Nanobody substitutions against an Endomicrobiia bis(5'-nucleosyl)-tetraphosphatase

Target, the asymmetrical bis(5'-nucleosyl)-tetraphosphatase: MLKEFSCGAVVYKVESGQPVFLLVFSKRNGNWGFPKGHIESGETEKSAAKREIFEETGISEIEFVGNFRAEDTYIISGALKETKDKPVEKHSVYFLAKALIETEKYDVNEISEVAWFNKADAKNKLSFENQKKMLELANEAIIKTEGI

Starting nanobody (VHH): QVQLVESGGGSVQAGGSLRLSCAASGNTSSINIMGWFRQGPGKEREGVASIGWSGGRTYYTDSVKGRFTISQDNAKNTIYLQMNSLKPEDTAMYFCAGRFRRRISPLSRLDRIYWGRGTQVTVSS

The predicted pose of the binder on its target:
Amino acid sequence: MLKEFSCGAVVYKVESGQPVFLLVFSKRNGNWGFPKGHIESGETEKSAAKREIFEETGISEIEFVGNFRAEDTYIISGALKETKDKPVEKHSVYFLAKALIETEKYDVNEISEVAWFNKADAKNKLSFENQKKMLELANEAIIKTEGI
Amino acid sequence: QVQLVESGGGSVQAGGSLRLSCAASGNTSSINIMGWFRQGPGKEREGVASIGWSGGRTYYTDSVKGRFTISQDNAKNTIYLQMNSLKPEDTAMYFCAGRFRRRISPLSRLDRIYWGRGTQVTVSS
């Protein structure tokens, strides 16, 4: 079976002593999720995640937090030229990233809706149980790291 | 819903000037960023200039720095693009876009992006 590899992050800020999470809406897939995308040639997992966060949300000033690295694997229809419309095993890796500032610059190639959600709202917006579990793990890591 | 309406496009000779306007209407209470994009013949859409609503911070793509100026009139929910020293390569459909923030709950907010229909700018030699 063909394989595809993506990297992204659970992106957060702390507001009023609580984590808030950044989600993006995929018009292609019709659901909310964490920012992510395919790894390009010559990238590390973290450089791919940072690039995809910027491309989807405009946020460039992030800090990867702790040793948080979560994996997710599932089968979908391929999205790359070589895999399009074929079943593929999708491997996604997520880091934990603190947003330091927002940029006022648009990336114009594809514009997604973005939103900041508290944990409860983020959990309700996420469609898949593995994403909800990842959110809970990220939330636990954030609380420990930020001392909240 | 938010609507964005561009105006001020037209034809000018190289070296000339135009001023584009984009007015936001409808449910506009939470403008975050507004900006100008353009798409030339056979080209992908590209960002031209943007302005942050509360802080007024501006960005310009390199090819227009020193020639184009973005500004805002917050009372009218309007941005402007003053385009000076126009070149034939500035010929494009110019689109207004805006990112609007809506608060959903105490710590949750959604940023939506709206696009105008565009206004044509044509610069002849």

The site comprises the target's E102 to S112 loop, the following strand from E113 to F117, and nearby residues including E15, V20, W32 and helical D121. The nanobody's CDR3 runs along that strand, while CDR1, CDR2 and the framework meet the loop.

All structures and binding effects here are predictions, not measurements. Numbering is sequential along each chain, not by an antibody scheme. Substitutions are always in the nanobody, and each mutant is compared with the parent sequence, meaning the best design so far.

1. With I33->V and S108->D, predicted affinity falls sharply. In the parent, CDR1's I33 rests against target E104 and Y106, and CDR3's S108 hydrogen-bonds to target D121 and the N118 backbone. The mutant has no reliable pose, but aspartate beside D121 would plausibly be repelled.

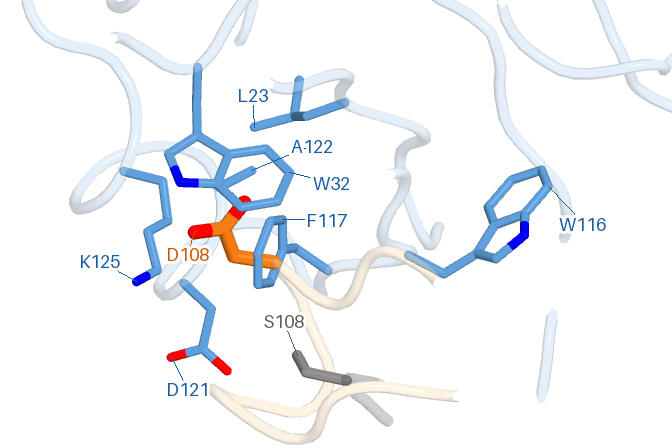
S108->D overlaid on the parent pose near target F117 and D121, with the old side chain gray, the new one orange and target residues blue. Only one of the repeated predictions is pictured each time, with dashes for its possible hydrogen bonds; only those that persist from model to model count as bonds in the text.

2. G35->M with D111->P scores far below the parent. G35 only grazes target Y106, whereas D111 pairs backbone to backbone with target V114. Proline lacks an amide hydrogen, which may break that pairing, though the mutant cannot be placed with confidence.

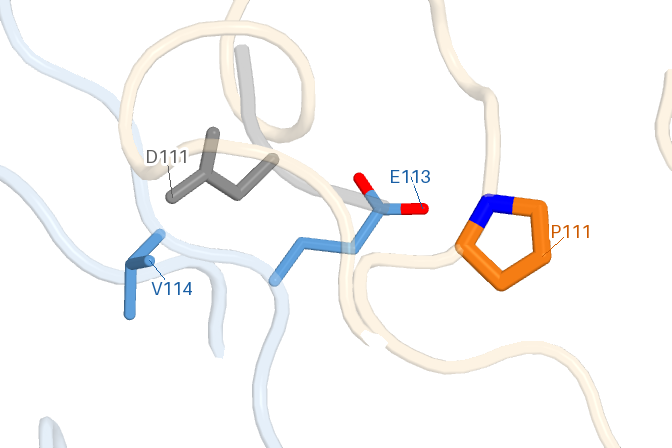
D111->P overlaid on the parent pose, beside target E113 and V114.

3. I33->A with R109->Y ranks lower. Parent R109 lies against target W116 and forms a salt bridge with target E15. The new pose is uncertain, but tyrosine gives up the charge and alanine offers target Y106 less surface.

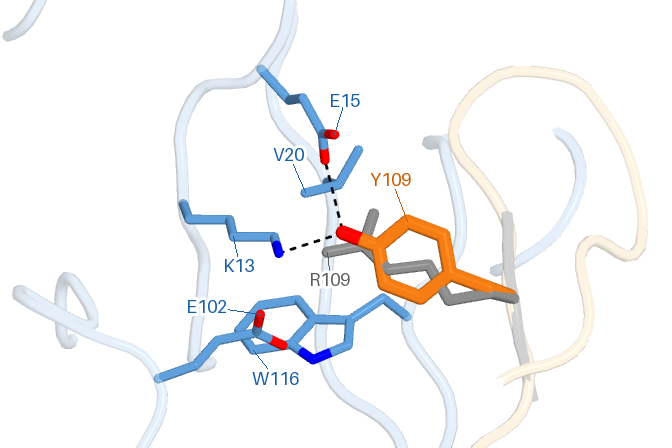
R109->Y among target K13, E15 and W116.

4. L107->S plus R109->M comes out behind in the prediction, with no dependable pose. Serine probably cannot replace leucine's packing on target Q18 and V20, and methionine, though long like arginine, cannot form the salt bridge.

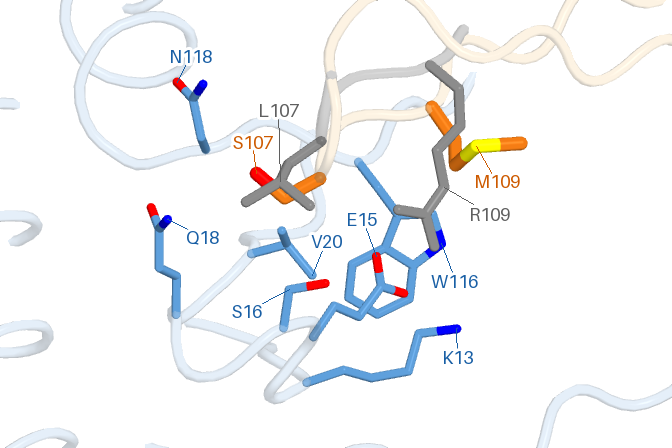
L107->S and R109->M overlaid on the parent pose, near target E15, V20 and W116.

5. N32->V with L110->I scores far above the parent. Position 32 has no persistent target contact before or after. Residue 110 keeps target W32 and A115 but trades E113 for F117, while nanobody S50 loosens from target Y106. Isoleucine's branching may suit this aromatic patch, though neither substitution is tested alone. Both carry forward into the new parent sequence.

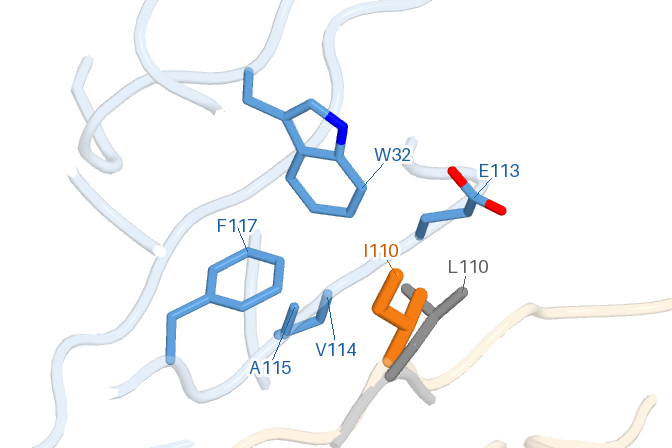
L110->I among target W32, A115 and F117.

6. R99->W, R101->K and S108->T together rank much lower. Both arginines have little or no target contact in this parent, whereas S108 fits against target F117 and D121. Threonine's extra methyl might crowd that spot, but no trustworthy pose confirms it.

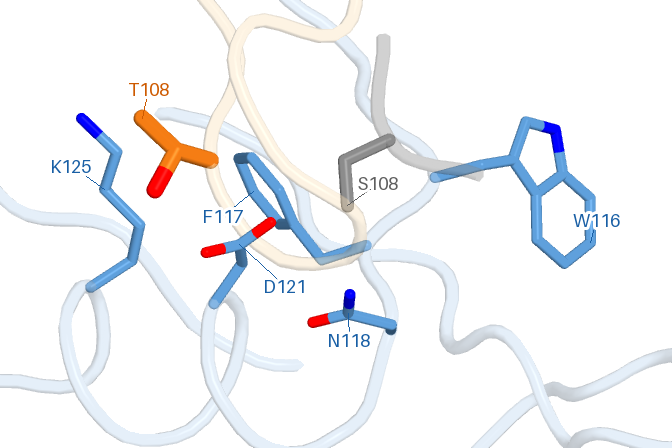
S108->T overlaid on the parent pose, near target F117, N118 and D121.

7. I110->K with D111->S is greatly inferior by the score and leaves the pose unresolved. Lysine would bring a charge into the target's nonpolar W32, A115 and F117 patch. Serine could in principle keep the backbone bond to target V114, so lysine is the likelier culprit.

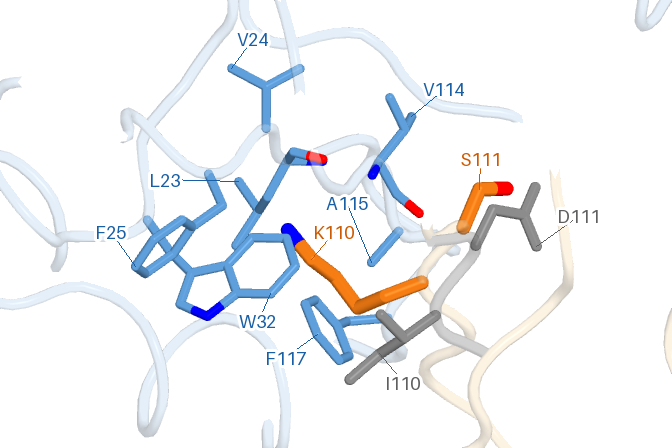
I110->K and D111->S overlaid on the parent pose, by target W32, V114 and F117.

8. I33->F, G55->S and L107->N leave predicted affinity about unchanged. F33 keeps target Y106 and adds E104, and CDR2's S55 hydrogen-bonds to E104 where glycine made no lasting contact. N107 keeps target V20 but loses Q18. Nanobody P106 and S108 also gain hydrogen bonds to target N118. The parent stays.

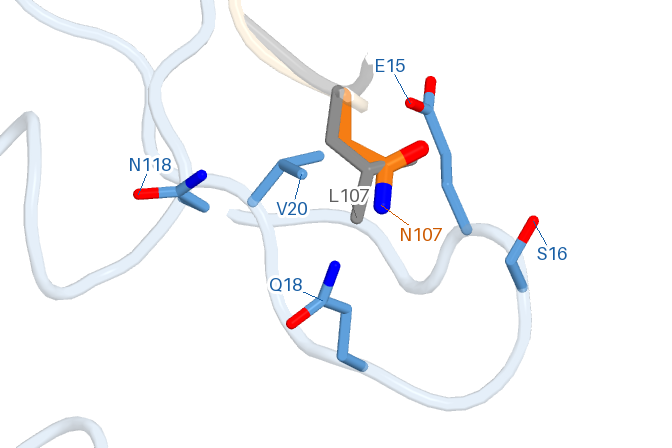
L107->N beside target Q18, V20 and N118.

9. I33->F and L107->N, without the change at 55, score below the parent. Both residues pack as in the previous mutant, but the added hydrogen bonds to target E104 and N118 are absent. The comparison suggests that S55 offsets a net cost of this pair.

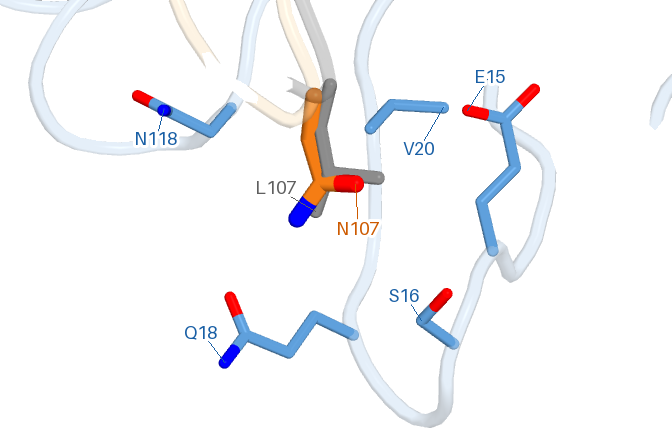
L107->N near target E15, Q18 and V20.

10. Predicted affinity drops steeply with R99->Y, S105->L and D111->S. Leucine cannot make S105's hydrogen bond to target D121. R99 only brushes target V114, and D111 binds it through backbone, so without a credible pose their shares are unclear.

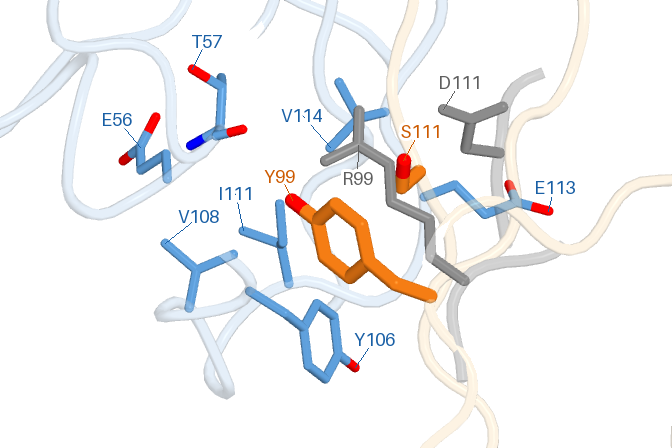
R99->Y and D111->S overlaid on the parent pose, near target Y106 and V114.

11. R99->K with S108->N finishes far behind in the prediction, and its pose is unreliable. Lysine keeps the charge at 99, so suspicion falls on asparagine, which may be too long for serine's hydrogen bonds to target N118 and D121.

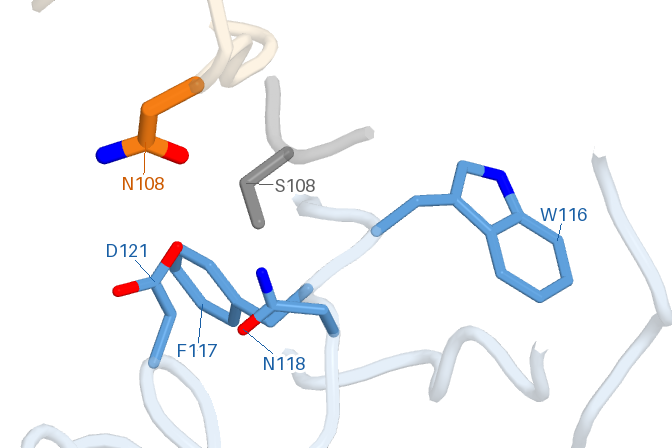
S108->N overlaid on the parent pose, beside target N118 and D121.

12. R109->E with R112->N ranks far lower. R112 hardly reaches target E113, but reversing the charge at 109 would turn the salt bridge with target E15 into repulsion. That is an inference, since no firm pose emerges.

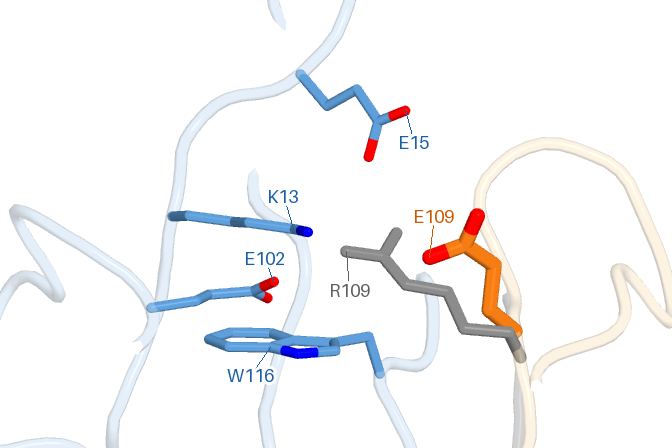
R109->E among target K13, E15 and E102.

13. Y59->L, S105->P and S108->G score far below the parent, without a convincing pose. CDR2 loses the ring lying on target K105, and CDR3 loses the hydroxyls that bond to target D121. Proline and glycine could also reshape the loop.

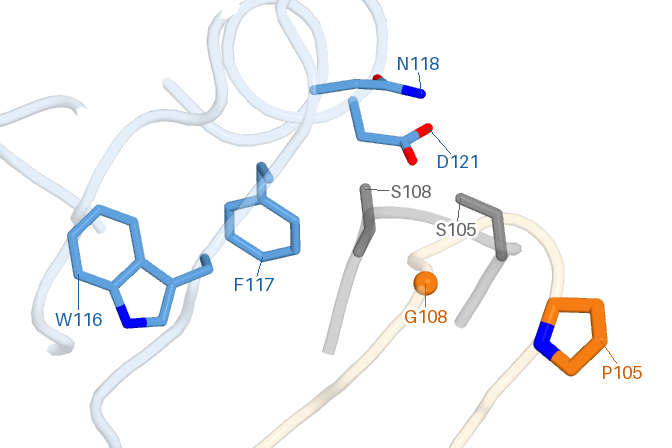
S108->G and S105->P overlaid on the parent pose, near target N118 and D121.

14. A97->V, S105->Y and I113->V are markedly inferior by the score. A97 has no regular target contact, tyrosine is much bulkier than the serine bonded to target D121, and valine shortens the side chain on target I111. With the pose uncertain, the cause stays open.

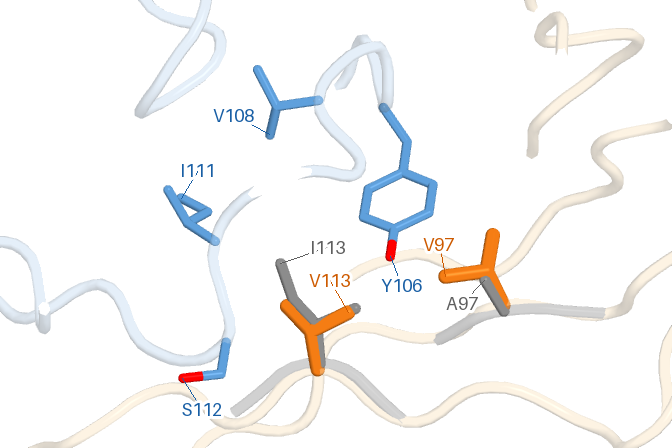
I113->V and A97->V overlaid on the parent pose, near target Y106 and I111.

15. Y59->Q with I113->W scores about level. Q59 retains only a faint contact with target K105, while W113 leaves target I111 to pack on and hydrogen-bond with Y106. Gain and loss may cancel, and neither substitution is kept.

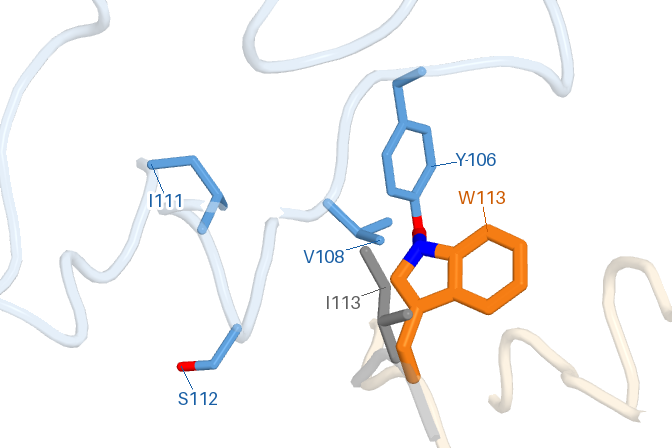
I113->W beside target Y106 and I111.

16. With S50->Y, G98->D and I110->R, predicted affinity falls heavily and the pose is unsettled. S50 and G98 contribute little or no contact in the parent. Arginine, like lysine earlier, probably mismatches the nonpolar patch at target W32 and F117.

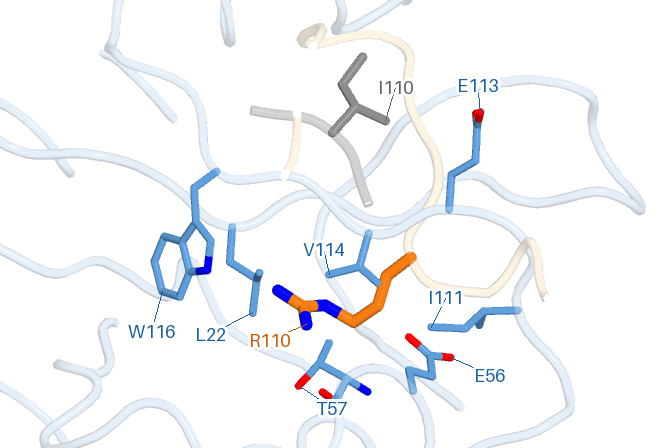
I110->R overlaid on the parent pose, near target E113, V114 and W116.

17. S29->F, I33->F and I113->A come out ahead in the prediction. Position 29 still has no stable contact. F33 spans target Y106 and I111, while A113 keeps I111 and adds packing and a backbone hydrogen bond to target E113. Nanobody R45 and R99 gain salt bridges to target E110 and E104 respectively, and V32 reaches E104, although S105 loses target D121 and R109 loses target E15. Alanine may let the target loop settle closer, but its effect is not isolated. All three enter the parent sequence.

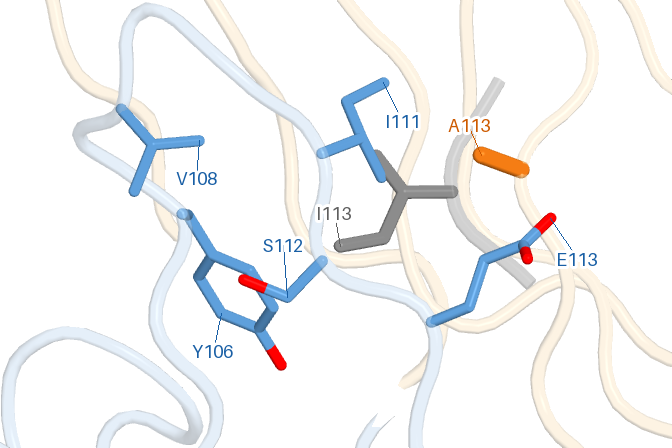
I113->A near target I111, S112 and E113.

18. L107->V with A113->H ranks much lower. The pose shifts: V107 touches target V20 instead of E15 and Q18, and H113 gains target Y106 but loses E113 and its hydrogen bond. Nanobody F33 also slips off target I111. Tryptophan at 113 was tolerated in an earlier parent, so bulk alone is a doubtful explanation.

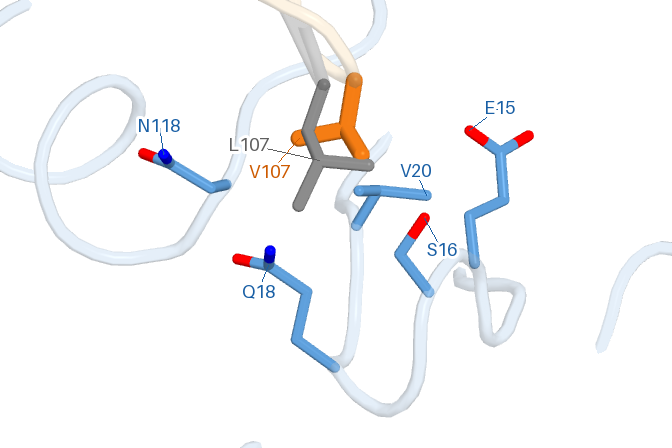
L107->V near target E15, Q18 and V20.

The best design is mutant 17, which carries S29->F, N32->V, I33->F, L110->I and I113->A. It scores far above the start and has a confidently predicted interface.

Final sequence: QVQLVESGGGSVQAGGSLRLSCAASGNTFSIVFMGWFRQGPGKEREGVASIGWSGGRTYYTDSVKGRFTISQDNAKNTIYLQMNSLKPEDTAMYFCAGRFRRRISPLSRIDRAYWGRGTQVTVSS

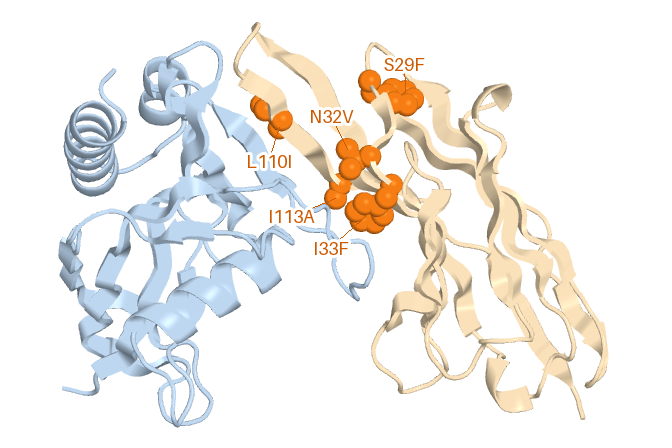
The final complex, with the target pale blue, the nanobody pale orange and side chains that differ from the start as orange spheres.

The predictions favor a CDR3 that pairs with the target strand, using the backbone of R109 and D111 against target W116 and V114. They favor serine at 108 for target N118 and D121, isoleucine at 110 for the target's W32, A115 and F117 patch, and leucine at 107 near target Q18. Arginine at 109 lies on target W116 and reaches a target glutamate, E102 in the final model.

At the target loop, the preferred combination has phenylalanine at 33 against Y106 and I111, alanine at 113, and arginines at 45, 99 and 101 facing the loop's glutamates. Because substitutions came in groups, these preferences are inferences. On that basis, avoid replacing S108 or R109, putting a positive charge at 110, or introducing proline at 111.